An aspartate on a helix, a charge set among alanines and leucines, marks this site on UPF0125 protein G3I08_09960 from Ferrovum. The binder is an antibody Fv, numbered sequentially along each chain. Nothing here is measured: every structure and outcome is a computed prediction.

Target sequence: MDVTVVYALPEHQFIRKVRVSDTALIADALAASGVLEKYPDIDWAREAIGVWGRVRSLTTPLRPGDRVEIYRPRQVDPKAQRRSRLKSS

Starting design: VH: QVQLVQSGAEVKKPGASVKVSCKASGYNFKKSYTNWVRQATGQGLEWMGWMKPVFGLTGYAQKFQGRVTMTRNTSISTAYMELSSLRSEDTAVYYCARFVGAGAIVYDDGTDVWGQGTTVTVSS VL: QSVLTQPPSVSAAPGQKVTISCSGSSSNIGRNSVYWYQQLPGTAPKLLIYSNNKRPSGIPDRFSGSKSGTSATLGITGLQTGDEADYYCGTYDVSEGLTFVFGGGTKLTVL

The two are predicted to dock like this:
Amino acid sequence: MDVTVVYALPEHQFIRKVRVSDTALIADALAASGVLEKYPDIDWAREAIGVWGRVRSLTTPLRPGDRVEIYRPRQVDPKAQRRSRLKSS
Amino acid sequence: QVQLVQSGAEVKKPGASVKVSCKASGYNFKKSYTNWVRQATGQGLEWMGWMKPVFGLTGYAQKFQGRVTMTRNTSISTAYMELSSLRSEDTAVYYCARFVGAGAIVYDDGTDVWGQGTTVTVSS
Amino acid sequence: QSVLTQPPSVSAAPGQKVTISCSGSSSNIGRNSVYWYQQLPGTAPKLLIYSNNKRPSGIPDRFSGSKSGTSATLGITGLQTGDEADYYCGTYDVSEGLTFVFGGGTKLTVL
């Protein structure tokens, strides 16, 4: 199946259409796209990954035409981050 | 050359645990699934689970949920399978394997890779 | 109970043809590619067929595969005594996350 991997950067986007097996997971699309090699410093513990705007796990199965999106973490200071945690719970 | 080399045979008592290692060479271990399959004497192949090193992700067969843990050390291209609370019916040959066509690579030449097998005997 | 059902055994004479069936469901064979494995006595399994009908390099064309609906078939023509082995179908299953399942296996005897 064909899927698209997108990583939005401040001044441009990384966009790669990849061909994956019918049993591929989000993790497989990421691995096939070259995004791991091009951006080795992505903190996967902090990055959110989604399909069509919904956050999904790396083990989520893909469907043909899926758009896998790597969401950049918010830039926060420690004070703002503590307030954000209190609000989001 | 592409290969998987497993740790040696194990003899265990019921209730113990076993940890089998599987060292990969000749391919991209980080981006490949490592599967674990066992076979008792005179029985069929039984899939236990998969592990993907780059994220440390796993998927286990329901039968082994709660007893199996699959891990890796990516720096030495080695996968591990640990099975706990061993019973006599866990006596089998345990294989690690890279299955063809798993994950991202659709145009693979169809090469799979299997380890030599590790015999685990559970006896009292 | 294997999720994938195979005949326990088949037999034929040298030079003949056999087929081995594999019956599954919509969550496995119905959605996913089928793989076939040969296991000679005392050895690890070897891939014969991937992606339903494709042969790995080095597998002779007398081995063939097909899939229809929730069933798959391995065909072997020109049987040789060295083909005496156990044969397994396998496929991914997506009913409860991504897993893999093997058929129960078929013992081929060449008489």

That aspartate, target Asp28, initially meets heavy-chain Tyr33, Lys52 and Ala104. Heavy-chain CDR-H2 also covers nonpolar target residues including Leu25 and Trp44, CDR-H3 runs along target Arg19 to Ser21, and the light chain rests against target Thr23 and Leu25. Each mutant is made from, and compared with, the best design so far, called the template.

What does methionine in place of heavy-chain Tyr107 do?

Result: Predicted affinity stays about level, and the template stands. Neither side chain keeps a steady hold on the target from this CDR-H3 position, so there is probably little to gain or lose.

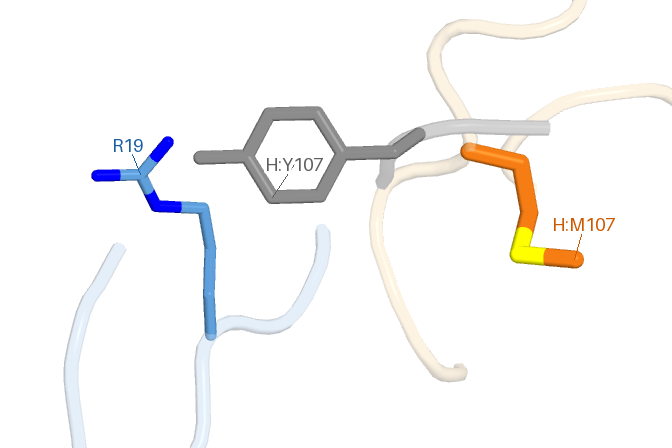
Methionine (orange, new) in place of heavy-chain Tyr107 (gray, old), with target Arg19 (blue). Only one of the repeated predictions is pictured each time, with dashes for its possible hydrogen bonds; some don't hold up in repeat predictions, and the text doesn't count them.

How does valine in place of heavy-chain Ala104 fare?

Result: There is no clear change in predicted affinity, so alanine stays. Valine lies against the same target residues, Asp28 and Ala32, and its extra bulk finds no new partner. Elsewhere, light-chain Asn32 eases away from target Thr23.

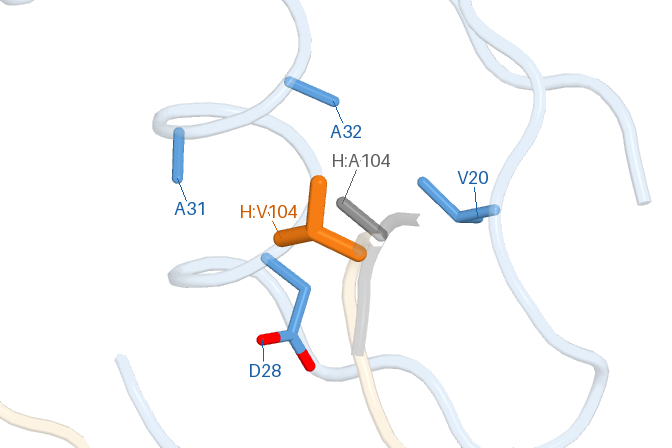
Valine in place of heavy-chain Ala104, with target Val20, Asp28, Ala31 and Ala32.

What about proline in place of heavy-chain Leu57, in CDR-H2?

Result: Predicted affinity falls, and leucine is kept. Leucine rests on target Thr59, but the mutant cannot be placed reliably on the target, so its contacts are unknown. Proline restricts the backbone and may distort the loop.

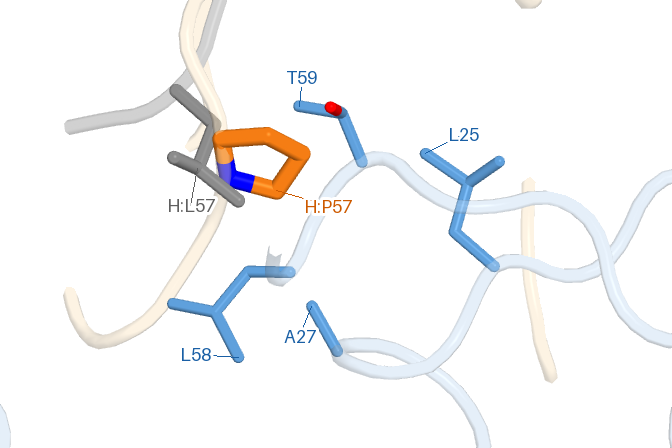
Proline in place of heavy-chain Leu57, with target Leu25, Ala27, Leu58 and Thr59.

What happens with glycine in place of heavy-chain Ala104?

Result: Predicted affinity holds roughly steady, leaving the template unchanged. Alanine's packing on target Asp28 and Ala32 gives way to glancing contacts with Arg19 to Ser21, Ala24 and Asp28. Since glycine, alanine and valine fare alike, that packing seems to contribute little.

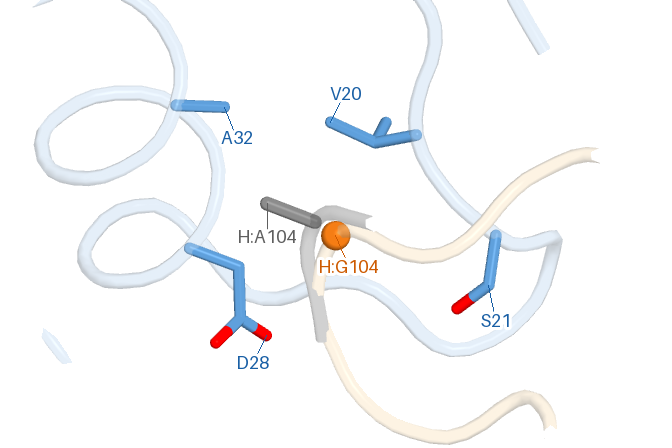
Glycine in place of heavy-chain Ala104, with target Val20, Ser21, Asp28 and Ala32.

How does CDR-H3 take methionine in place of heavy-chain Ala102?

Result: Predicted affinity rises, and this mutant becomes the template. Alanine only brushes target Ser21; methionine brushes Thr23 as well, while light-chain Asn32 stops packing there. A longer, flexible side chain may cover a little more surface, but such faint contacts do not really explain the gain.

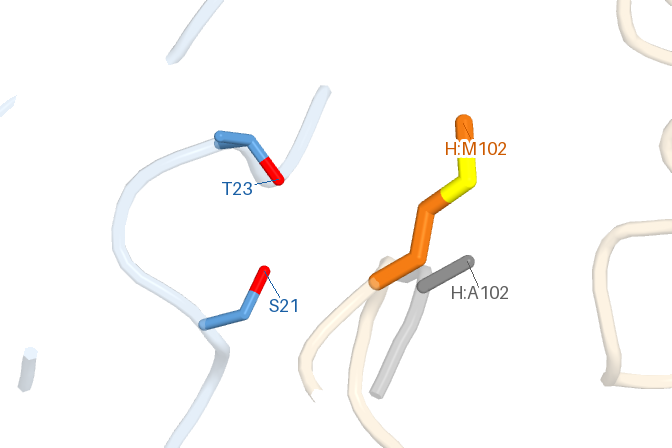
Methionine in place of heavy-chain Ala102, with target Ser21 and Thr23.

What follows from asparagine in place of light-chain Leu98, in CDR-L3?

Result: The predicted affinity falls, so leucine remains. Leucine fits against target Thr23 and Leu25, whereas asparagine only skims Thr23, and heavy-chain Gly103 loses its backbone-to-backbone hydrogen bond with target Ser21. A polar amide is probably a poor partner for the nonpolar target leucine.

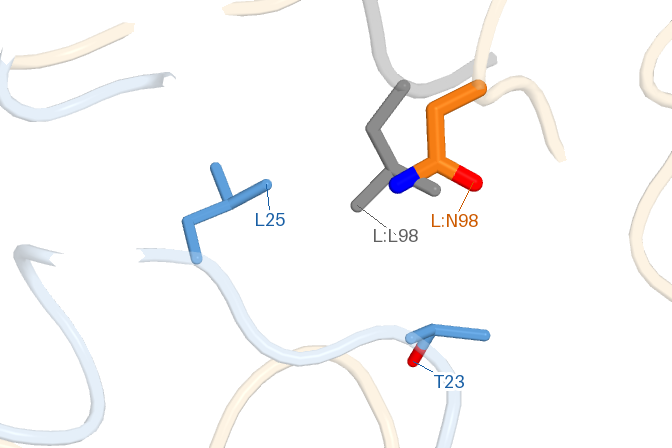
Asparagine in place of light-chain Leu98, with target Thr23 and Leu25.

Where does glutamine in place of heavy-chain Tyr33, in CDR-H1, lead?

Result: Predicted affinity hardly moves, and tyrosine stays. Tyrosine packs against target Asp28 and hydrogen-bonds to it; glutamine makes no lasting contact, and the backbone pairing of heavy-chain Gly103 with target Ser21 goes too. New packing may compensate: heavy-chain Lys52 settles on target Leu25, and heavy-chain Ala104 on target Asp28 and Ala32.

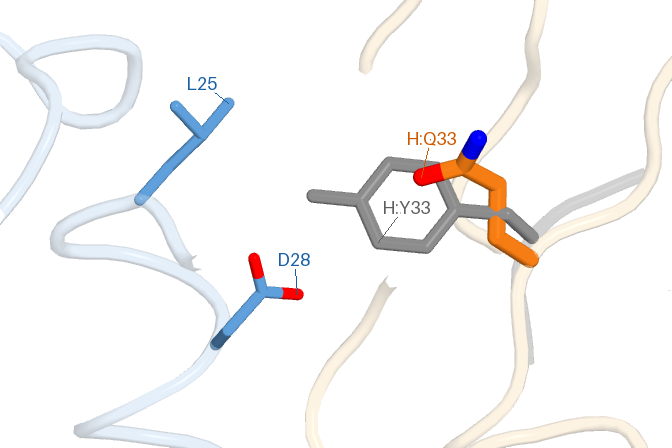
Glutamine in place of heavy-chain Tyr33, with target Leu25 and Asp28.

What is the effect of isoleucine in place of heavy-chain Lys52, in CDR-H2?

Result: Predicted affinity rises sharply, and the mutation is carried forward. Lysine packs against target Asp28 and forms a salt bridge with it, while isoleucine scarcely reaches it, so the contacts alone do not explain the gain. One possibility is that stripping water from lysine's charge costs more than the salt bridge repays.

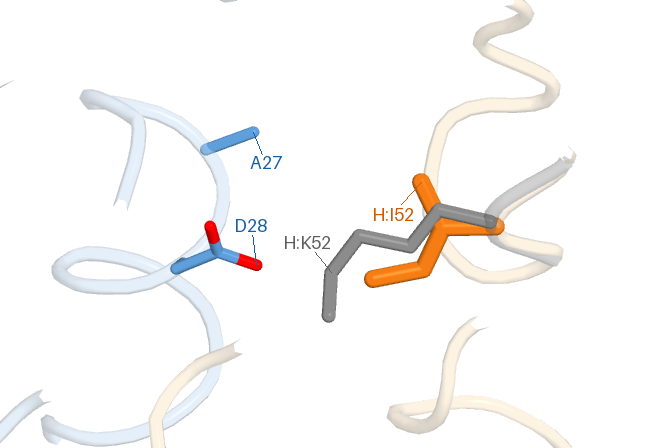
Isoleucine in place of heavy-chain Lys52, with target Ala27 and Asp28.

What comes of serine in place of heavy-chain Tyr107?

Result: Predicted affinity is much the same, and the template keeps tyrosine. Neither residue engages the target steadily. Aromatic, flexible nonpolar and small polar side chains all fare alike, suggesting a position outside the working interface.

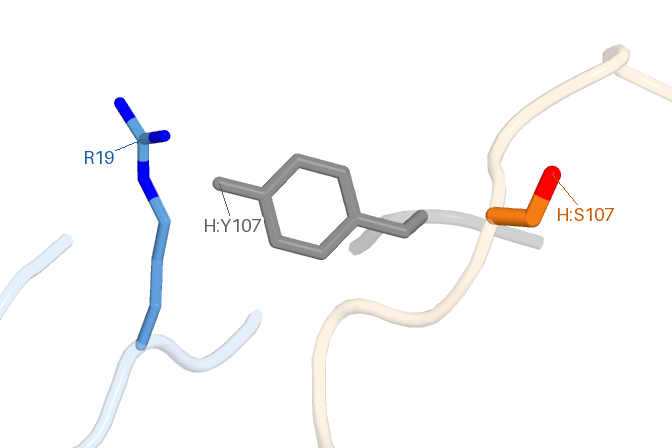
Serine in place of heavy-chain Tyr107, with target Arg19.

How does proline in place of light-chain Asn32, in CDR-L1, compare?

Result: Predicted affinity rises, making this the new template. Both residues merely graze target Thr23. The visible change is in CDR-H3, where heavy-chain Ile105 gains a backbone-to-backbone hydrogen bond with target Arg19 and packs against Val20. Proline may act indirectly, stiffening its own loop and helping CDR-H3 settle along the target strand.

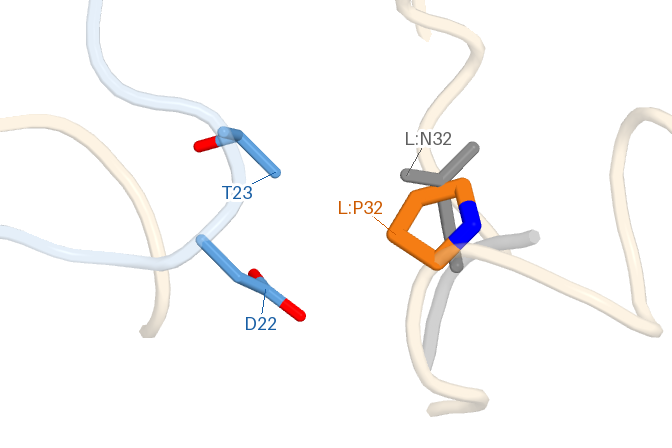
Proline in place of light-chain Asn32, with target Asp22 and Thr23.

What does serine in place of heavy-chain Leu57 bring?

Result: A fall in predicted affinity leaves leucine in the template. Leucine lies against target Leu58 and Thr59, which the short serine hardly reaches, and heavy-chain Ile105 loses its backbone bond to target Arg19. Taken with the proline mutant at this position, this suggests a need for a sizeable nonpolar side chain.

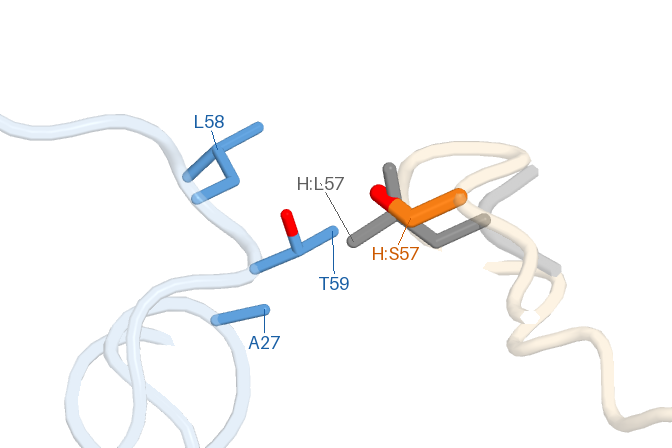
Serine in place of heavy-chain Leu57, with target Ala27, Leu58 and Thr59.

And alanine in place of heavy-chain Tyr33?

Result: Predicted affinity falls steeply, and tyrosine is retained. Its hydrogen bond and packing with target Asp28 vanish, and heavy-chain Gly103 and Ile105 lose their backbone pairing with target Ser21 and Arg19. Fresh packing by heavy-chain Ala104 and Val106 does not make up the difference. Glutamine also gives up target Asp28, without clear cost, so that loss alone is an unlikely explanation. Bulk here may support CDR-H3, or tyrosine may matter more once heavy-chain Lys52 is gone.

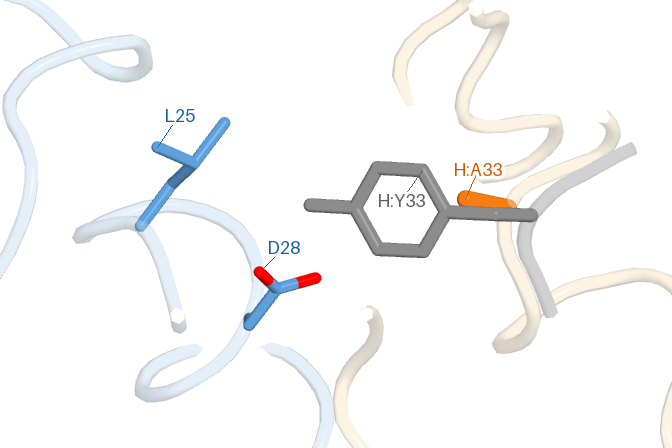
Alanine in place of heavy-chain Tyr33, with target Leu25 and Asp28.

How does aspartate in place of heavy-chain Gly101 turn out?

Result: Predicted affinity falls, so glycine stays. Its backbone hydrogen-bonds to target Ser21 and Thr23, while aspartate only grazes them, and the bond from heavy-chain Ile105 to target Arg19 is lost. A charged side chain probably disturbs the close approach of CDR-H3.

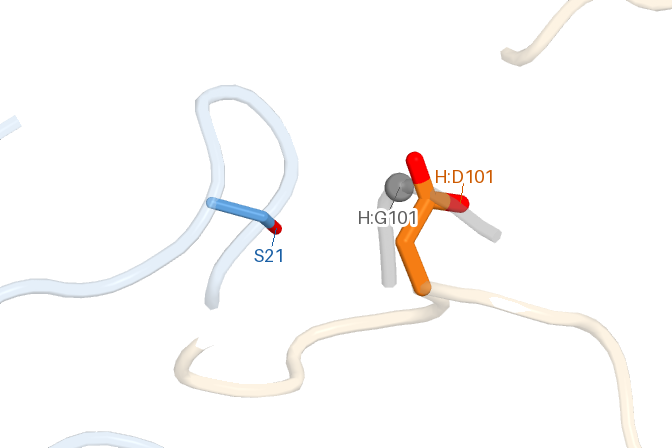
Aspartate in place of heavy-chain Gly101, with target Ser21.

What happens with alanine in place of light-chain Pro32?

Result: The mutant falls below the template in predicted affinity and is set aside. Contact with target Thr23 stays faint, but heavy-chain Gly101 loses its hydrogen bonds to target Ser21 and Thr23, as does heavy-chain Ile105 with target Arg19. Proline outranks both asparagine and alanine, which supports an indirect role for its rigid ring.

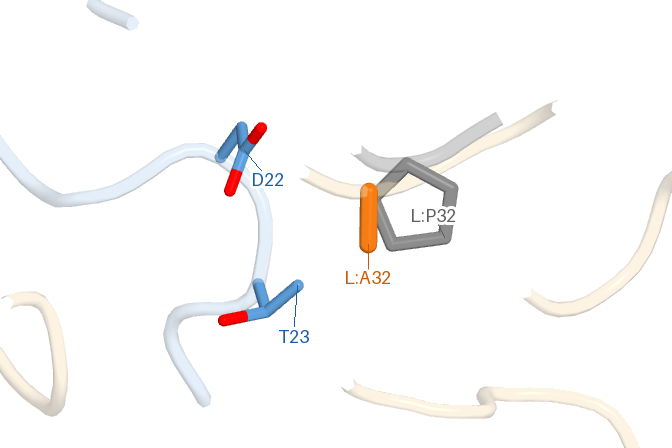
Alanine in place of light-chain Pro32, with target Asp22 and Thr23.

What about asparagine in place of heavy-chain Lys31, in CDR-H1?

Result: Predicted affinity falls, and lysine is kept. Lysine forms a salt bridge with target Glu37, lies along Ala31 and hydrogen-bonds to that alanine's backbone. Asparagine only brushes target Ala31, apparently lacking the reach and charge that suit this helical surface.

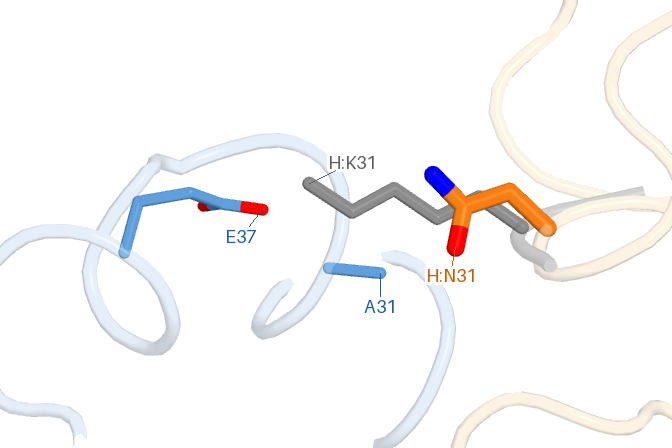
Asparagine in place of heavy-chain Lys31, with target Ala31 and Glu37.

What does alanine in place of heavy-chain Gly103 do?

Result: Predicted affinity falls a long way, so glycine remains. Its backbone hydrogen bonds with target Ser21 give way to slight contact with Ser21 and Asp28, and heavy-chain Ile105 lets go of target Arg19 and Val20. There may be no room for even a methyl group, or the loop may need backbone angles that only glycine adopts easily.

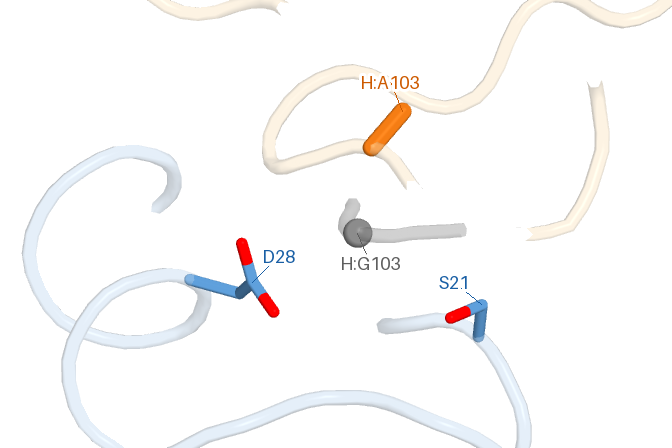
Alanine in place of heavy-chain Gly103, with target Ser21 and Asp28.

The best design overall carries methionine in place of heavy-chain Ala102, isoleucine in place of heavy-chain Lys52 and proline in place of light-chain Asn32. Its predicted affinity is far above that of the start, and its interface is modelled with confidence.

Final design: VH: QVQLVQSGAEVKKPGASVKVSCKASGYNFKKSYTNWVRQATGQGLEWMGWMIPVFGLTGYAQKFQGRVTMTRNTSISTAYMELSSLRSEDTAVYYCARFVGMGAIVYDDGTDVWGQGTTVTVSS VL: QSVLTQPPSVSAAPGQKVTISCSGSSSNIGRPSVYWYQQLPGTAPKLLIYSNNKRPSGIPDRFSGSKSGTSATLGITGLQTGDEADYYCGTYDVSEGLTFVFGGGTKLTVL

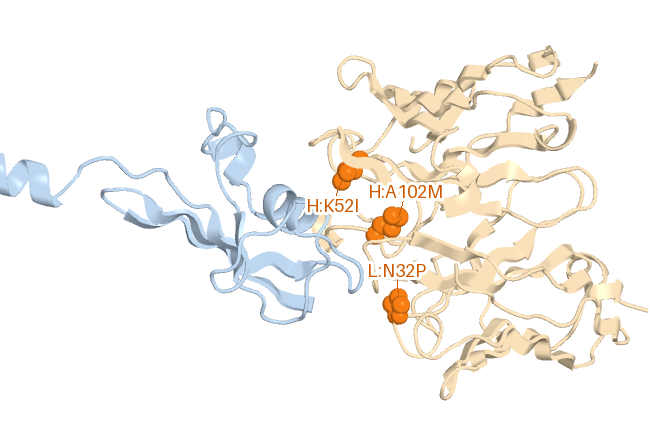
The whole final complex, with the target pale blue, the binder pale orange and side chains that differ from the start as orange spheres.

Against this target, the predictions favor a CDR-H3 whose backbone hydrogen-bonds to target Arg19, Ser21 and Thr23, through heavy-chain Gly101, Gly103 and Ile105. They favor nonpolar cover from heavy-chain Leu57 over target Leu58 and Thr59, and from light-chain Leu98 over target Thr23 and Leu25. Heavy-chain Trp50 and Phe55 and light-chain Tyr92 and Val94 add packing, though no mutant tests them.

On the helical surface, the favored partners are a long, positive heavy-chain Lys31 for target Glu37 and a substantial residue such as heavy-chain Tyr33 beside target Asp28. Nonpolar heavy-chain Ile52 and Met102 and rigid light-chain Pro32 are preferred despite little direct contact, while heavy-chain positions 104 and 107 tolerate every mutation tried. The predictions argue against adding side chains at heavy-chain Gly101 or Gly103, trimming heavy-chain Tyr33 to alanine, making the interface leucines small and polar, putting proline at heavy-chain position 57, or keeping heavy-chain Lys52 just for its salt bridge.